The site on TusB, a sulfurtransferase complex subunit from Gammaproteobacteria, poses a mixed chemical problem. Aromatic and aliphatic side chains lie beside hydroxyls and carboxylates, so a binder must cover nonpolar surface without stranding polar groups away from water. The binder here is a nanobody, numbered sequentially along its chain, as is the target. All structures and changes in binding are computational predictions, unconfirmed by measurement.

Target sequence: MMILHLINQSPFQNDNLNTCLRFIESPDSLLLIENGVYGALQKNPCCDLLQSLSKTTQIYALQPDVLARGIHEKLLPYVKQISYTDFVALSVSHHAVQSWL

Starting nanobody, the first lead: QVQLQESGGGSVQPGGSLTLSCAASGYTFSIAATGWFRQAPGKENEGVAAIDTGRGYTTYADSVKGRFTISRDNAKDTVYLRMNSLKPEDTAIYYCASLVRDLRSGEYFNYWGQGTQVTVSS

Here is the predicted structure of the unmutated complex.
Amino acid sequence: MMILHLINQSPFQNDNLNTCLRFIESPDSLLLIENGVYGALQKNPCCDLLQSLSKTTQIYALQPDVLARGIHEKLLPYVKQISYTDFVALSVSHHAVQSWL
Amino acid sequence: QVQLQESGGGSVQPGGSLTLSCAASGYTFSIAATGWFRQAPGKENEGVAAIDTGRGYTTYADSVKGRFTISRDNAKDTVYLRMNSLKPEDTAIYYCASLVRDLRSGEYFNYWGQGTQVTVSS
């Protein structure tokens, strides 16, 4: 079962990303949206877990949200920025979408 | 609690045109993006085109660029796929799928239409 995990809140504000990273497993994917894109910053509370996970799991950030926050040049190198149209394609290719609110 | 209704499929000769519609209805939702996907007999599901609700950015599969146009009417919650210069290899069941945000919970869900058949043959 392939799950697309959505994080929409900053890891600087709560533990949702950290909790998600403990449950996420291959072949799941992680997508950071809204304030969750701060989890893609080079320096963030979850960067060690993200680096370990990046070896086996695709990690995405929604580019419109990254650009709106002015952080697109400060992201971790293994985070792939995607469009809303890529987002709908990902959501279709996974069996379920899990929001961590 | 969102329903997608596809329409506009049918049979045409090569070089013909069709316009597909995907109308969304339901309660307390917002649509983030809508895509068209197709499955030909014996082939895998293929993304055809997609459009976001915010800025209207579009993407197209290479096989349909220049021939197909995706557009939206946000007032009607409807997305259109205008298909020109149709070829026999475009024959497939076409599905729309929308990424929808539930306004009460804030969660995202996928909703699919029922599919509409497009047949291109002489």

Edits are always to the binder, and residues of TusB are marked "target".

## Variant 1

The edits are Ala33→Met/Asp52→Ile/Ser105→Tyr/Tyr108→Asn. Ala33 and Asp52 rest on target Tyr84, Ala33 also meets target Val88, and Ser105 grazes target Leu101. Tyr108, in CDR3, lies against target Leu6, Ile33 and Phe87, with a backbone hydrogen bond to target Ser99.

The variant is predicted to bind far more loosely than the current lead. No reliable pose emerges, and the four edits cannot be separated.

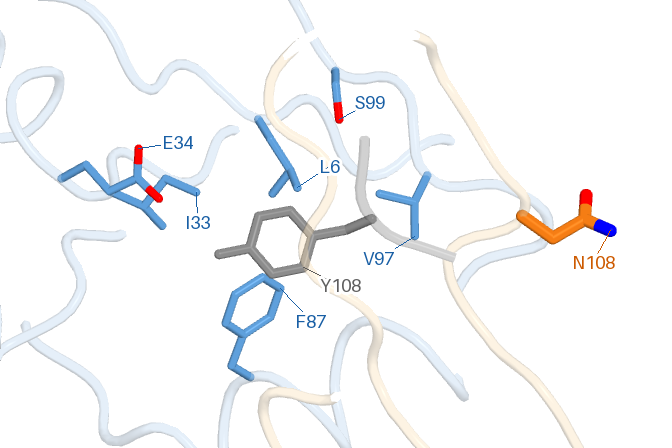
Tyr108→Asn overlaid on the earlier pose near target Leu6, Ile33 and Phe87, with the old side chain gray, the new orange and the target blue. Throughout, dashed lines are the polar contacts of just the one model drawn; the text counts only contacts that most of the models share.

## Variant 2

Tyr108→Ile alone replaces the ring lying against target Ile33 and Phe87.

This edit should make binding weaker, and the pose is uncertain. Isoleucine is nonpolar, so hydrophobicity alone seems not to replace tyrosine's reach and flat face.

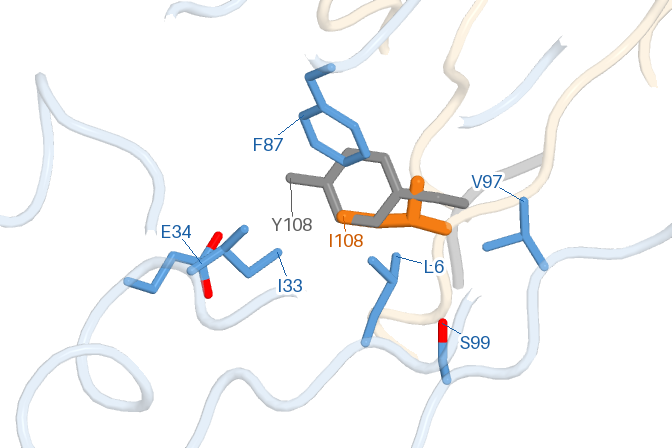
Tyr108→Ile beside target Leu6, Ile33 and Phe87.

## Variant 3

Tyr108→Thr puts a short, hydroxyl-bearing side chain at the same nonpolar contact.

The computed effect is a large loss of affinity, with no dependable pose. A hydroxyl so near the backbone probably cannot stand in for tyrosine's, and the ring's surface is gone.

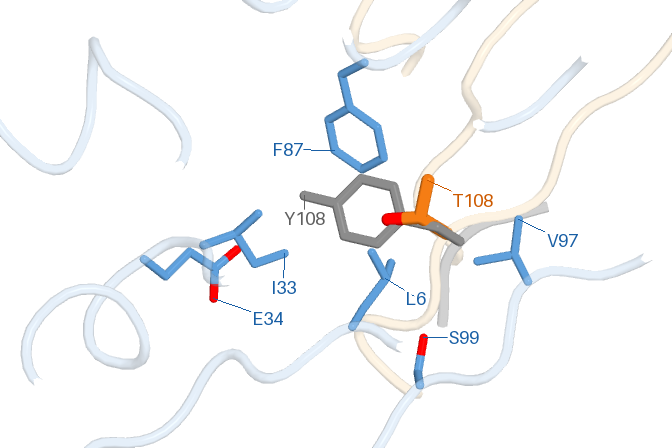
Tyr108→Thr overlaid on the earlier pose near target Ile33 and Phe87.

## Variant 4

Ala33→Pro/Asp52→Leu/Ser105→Arg/Tyr108→Phe alters two contacts with target Tyr84, the light touch on target Leu101 and the ring against target Phe87.

This is predicted to be a much weaker binder, and its placement is unresolved. Keeping a ring at 108 does not suffice here, but the other edits prevent a verdict on the missing hydroxyl.

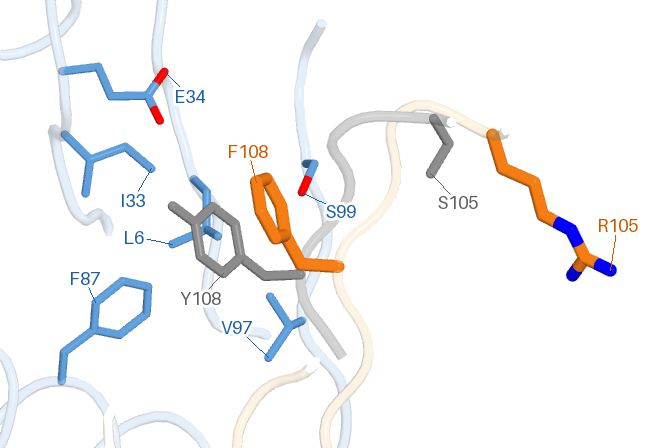
Tyr108→Phe and Ser105→Arg overlaid on the earlier pose near target Ile33, Phe87 and Ser99.

## Variant 5

In Ala32→Gly/Ala50→Trp/Glu107→Val/Tyr108→His, the alanines contact target Tyr84 and Thr85 respectively. Glu107 brushes target Ser99 and Leu101, while Tyr108 meets target Phe87.

Following these edits, the binder is expected to bind far more weakly, without a trustworthy pose. Tryptophan may crowd target Thr85, though losing Tyr108 could be enough.

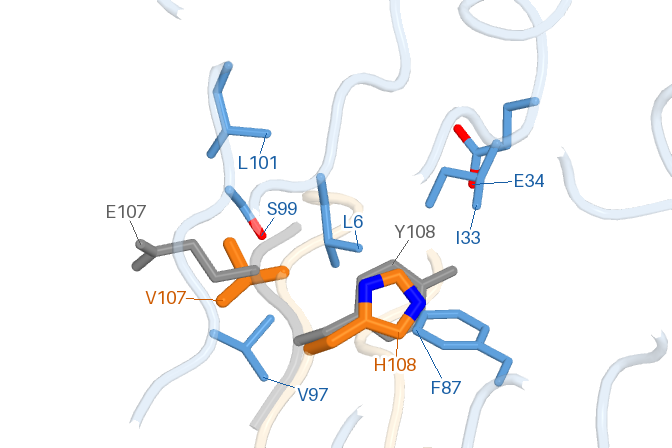
Tyr108→His and Glu107→Val near target Ile33, Phe87 and Leu101.

## Variant 6

The edits are Ala50→Gly/Leu99→Tyr/Arg101→Ser/Tyr108→His. Besides the contacts of Ala50 and Tyr108, they affect Leu99, which sits on target Phe87 and Val88, and Arg101, which forms a salt bridge with target Glu34.

Modelled with the target, this seems a much weaker binder, with no settled pose. Several contacts change together, so the cause remains open.

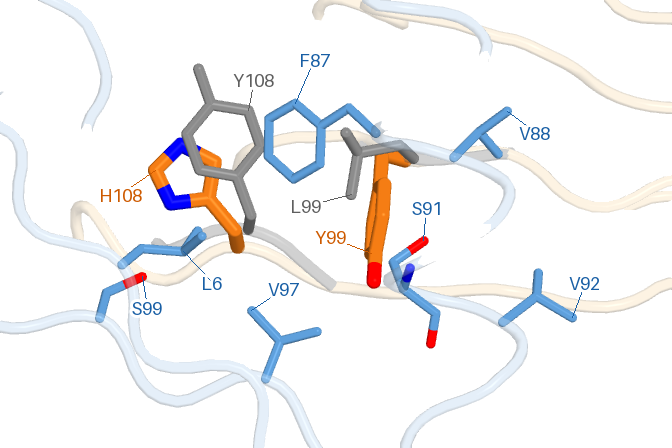
Tyr108→His and Leu99→Tyr overlaid on the earlier pose near target Phe87 and Val88.

## Variant 7

Asn110→Ser shortens a CDR3 residue that packs against target Ser91 and hydrogen-bonds to its side chain and backbone.

The variant is predicted to bind more tightly and becomes the current lead. Yet Ser110 only grazes target Ser91, and Asp52, Thr59 and Tyr108 lose packing on target Tyr84, Thr85 and Leu6 respectively. The contacts do not explain the gain; perhaps the amide's hydrogen bonds fail to repay its removal from water.

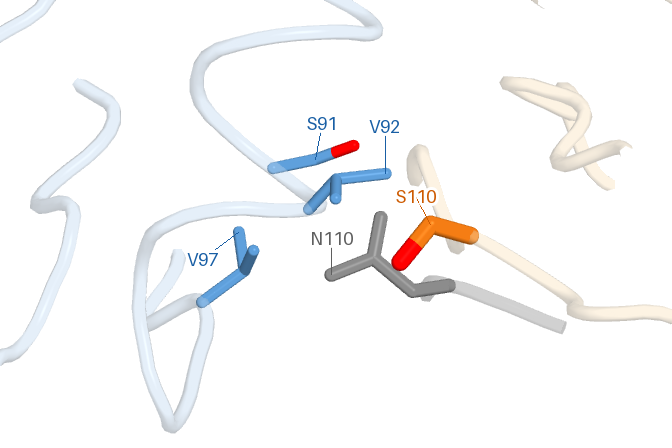
Asn110→Ser beside target Ser91 and Val92.

## Variant 8

Gly35→Met/Leu99→Thr changes a CDR1 glycine that scarcely reaches target Val88 and the leucine on target Phe87 and Val88.

Adding this pair should make binding much weaker, and no credible pose appears. Threonine offers less nonpolar surface than leucine, but the pair cannot show which edit matters.

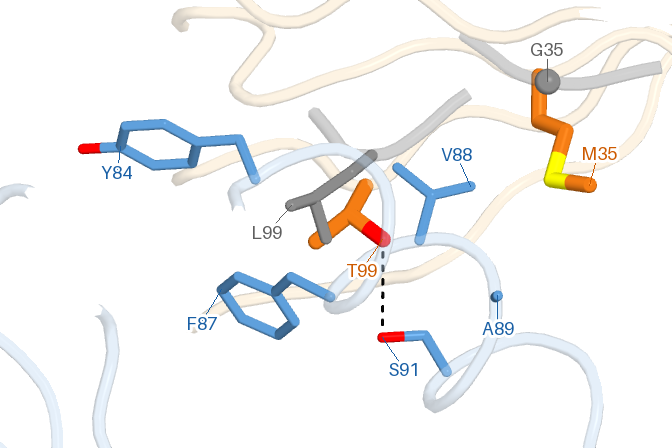
Leu99→Thr and Gly35→Met near target Phe87, Val88 and Ala89.

## Variant 9

In Tyr57→Phe/Tyr108→Asp, Tyr57 of CDR2 lightly touches target Thr85. In the current lead, Tyr108 rests on target Ile33, Tyr84 and Phe87.

The pair is predicted to reduce affinity sharply and leaves the pose in doubt. Aspartate is the likelier cause, since it would bring negative charge to a nonpolar patch near target Glu34.

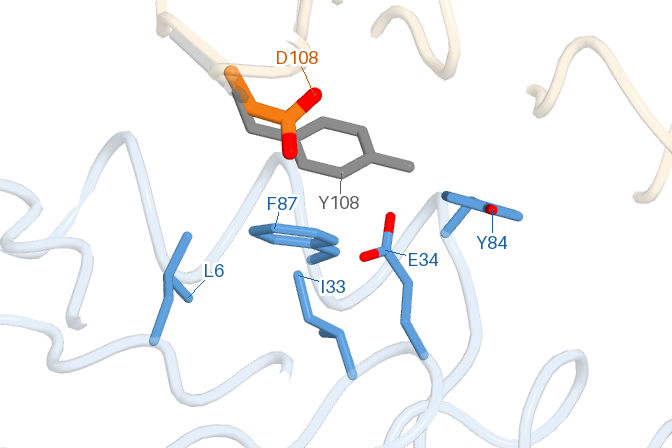
Tyr108→Asp overlaid on the earlier pose near target Ile33, Glu34 and Phe87.

## Variant 10

Gly35→Phe/Thr59→Gln/Ser98→Asn/Tyr108→Val combines the ring position with three marginal contacts. Gly35 and Ser98 skim target Val88, and Thr59 skims target Thr85.

The expected result is a far weaker binder, with no reliable placement. Valine may share isoleucine's lack of reach, although it is not tested alone.

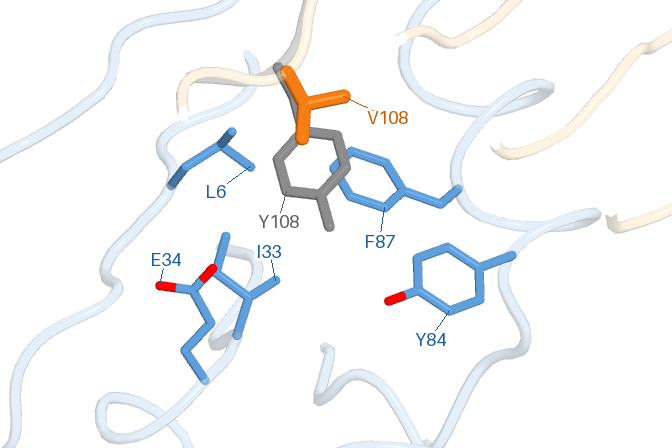
Tyr108→Val overlaid on the earlier pose near target Ile33, Tyr84 and Phe87.

## Variant 11

Ala32→Pro/Ala33→Lys/Tyr57→Phe/Tyr108→Val changes three residues resting on target Tyr84, plus Tyr57 beside target Thr85.

After these edits, modelled binding is much weaker and the pose is unclear. Proline could distort CDR1 and lysine could bury a charge, on top of the lost ring.

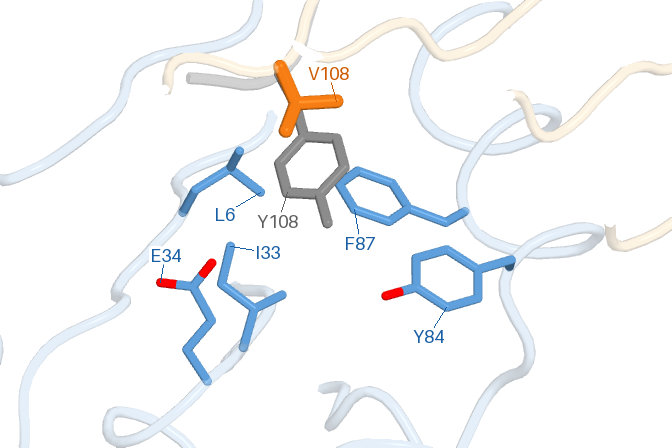
Tyr108→Val overlaid on the earlier pose beside target Leu6, Tyr84 and Phe87.

## Variant 12

The edits are Ala32→Tyr/Arg101→Lys/Ser105→Arg/Ser110→Leu. Ala32 contacts target Tyr84, Arg101 pairs with target Glu34, Ser105 has no steady partner, and Ser110 grazes target Ser91.

In the modelled complex this appears a stronger binder, and all four edits enter the current lead. Tyr32 stays on target Tyr84, Lys101 keeps the salt bridge, and Arg105 makes no lasting contact. Leu110 packs against target Ser91 and Val92. Elsewhere, Ala33 gains target Thr85, Phe37 trades target Ala89 for Val88, and Leu99 leaves target Val88. Fuller coverage of the target's helix is a plausible reason, but no edit is isolated.

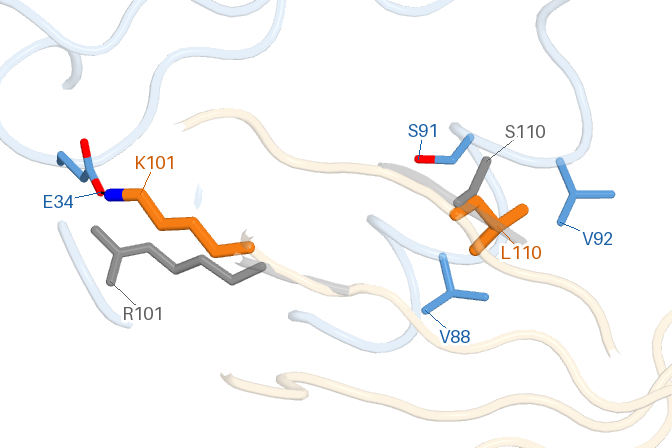
Ser110→Leu and Arg101→Lys near target Glu34, Ser91 and Val92.

## Variant 13

Arg105→Ser/Leu110→Asn restores two starting residues, replacing an arginine without steady contacts and the leucine on target Ser91 and Val92.

The binder is predicted to hold the target more loosely. Asn110 regains its hydrogen bonds to target Ser91, and Tyr108 adds one to target Glu34, but position 110 no longer covers target Val92. The added polar contacts apparently do not compensate.

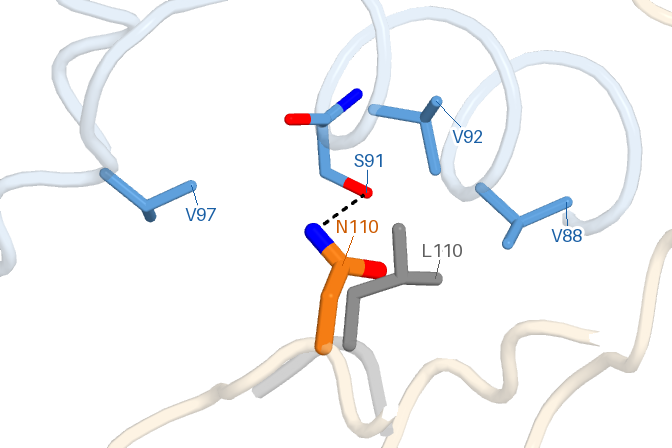
Leu110→Asn beside target Ser91 and Val92.

## Variant 14

Leu110→Asn alone changes the same helix contact, keeping Arg105.

This edit should make binding much weaker. Asn110 touches target Ser91 without hydrogen-bonding to it and loses target Val92, suggesting an amide buried without a partner. With position 110 isolated, leucine is clearly preferred over asparagine in the model. The milder loss with Ser105 also gives no reason to credit Arg105.

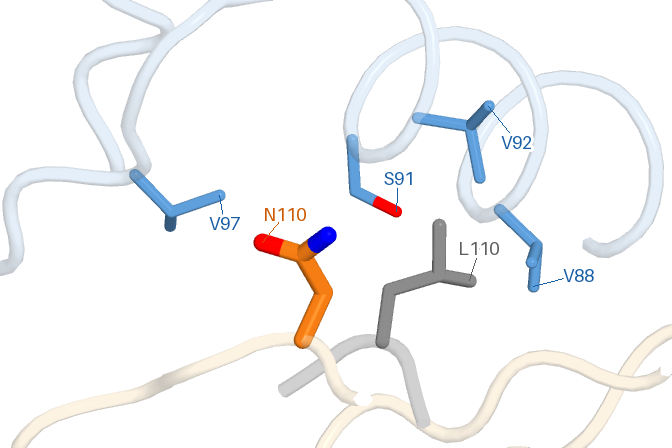
Leu110→Asn near target Val88, Ser91 and Val92.

## Variant 15

Leu99→Thr alone shortens the CDR3 residue resting on target Phe87.

The edit is computed to reduce affinity. Thr99 still meets target Phe87 and adds target Val88, while Tyr108 gains a hydrogen bond to target Glu34 and Ala33 leaves target Thr85. The contacts give no clear explanation, but a smaller, more polar side chain probably suits this nonpolar surface less well.

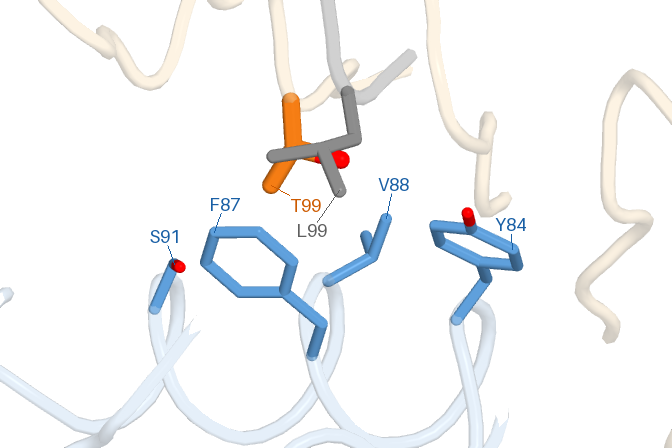
Leu99→Thr beside target Phe87 and Val88.

## Variant 16

Gly35→Met/Glu107→His replaces the glycine that just reaches target Val88 and a CDR3 glutamate lying against target Leu101.

This variant is predicted to be a stronger binder and becomes the current lead. Met35 packs on target Val88 and Ala89. His107 lies against target Glu34 and hydrogen-bonds to it, as does Tyr108 through a backbone bond, while Lys101 loses its salt bridge. Leu99 gains target Tyr84, and Leu110 leaves target Val92.

Methionine may fill a gap, and histidine removes a negative charge near an acidic residue; neither can take sole credit. Met35 also appears in variant 8, so that loss may reflect Thr99 or the different background.

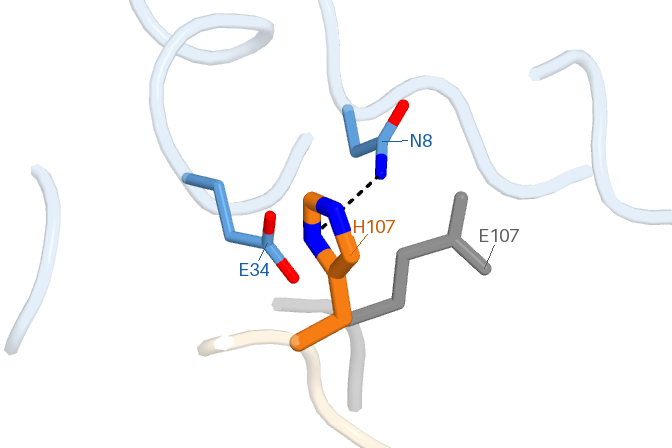
Glu107→His near target Asn8 and Glu34, with the old binder overlaid on the new pose.

## What the target asks of a binder

Variant 16 is the best design overall, carrying Ala32→Tyr/Gly35→Met/Arg101→Lys/Ser105→Arg/Glu107→His/Asn110→Leu. Its predicted binding is far better than the starting nanobody's, though confidence in the interface is only moderate.

Final sequence: QVQLQESGGGSVQPGGSLTLSCAASGYTFSIYATMWFRQAPGKENEGVAAIDTGRGYTTYADSVKGRFTISRDNAKDTVYLRMNSLKPEDTAIYYCASLVKDLRRGHYFLYWGQGTQVTVSS

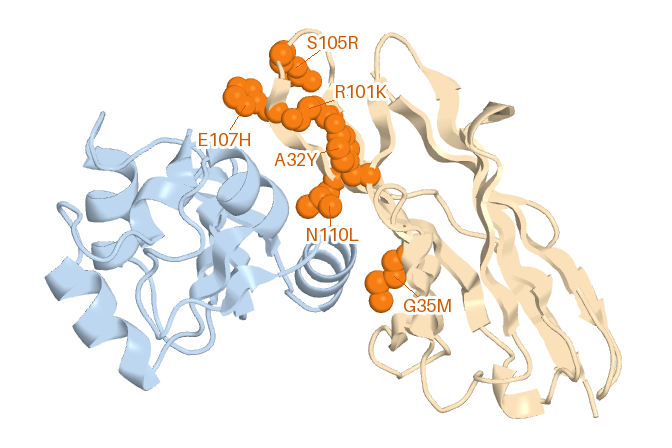
The final complex, with the target pale blue, the binder pale orange and side chains that differ from the start as orange spheres.

The predictions favor keeping Tyr108 above all. Its ring finally lies against target Glu34, Leu62, Tyr84 and Phe87, and it hydrogen-bonds to target Glu34, Asp65 and Tyr84. Every variant replacing it fares worse, though only isoleucine and threonine are tested alone.

They also favor nonpolar coverage of the helix from target Tyr84 to Val92. Leu99 sits on target Tyr84 and Phe87, and Leu110 on target Phe87, Val88 and Ser91. Tyr32 and Met35 add bulk, with support only from combined edits. Ala33 and Ala50 remain small beside target Thr85, while framework Phe37 and Trp112 cover target Val92 and Ser91 respectively. Near target Glu34, a hydrogen-bonding partner such as His107 fits, and the salt bridge appears dispensable.

The predictions argue against a shorter, nonaromatic residue at 108, threonine at 99 and asparagine at 110, even where the replacement brings extra hydrogen bonds.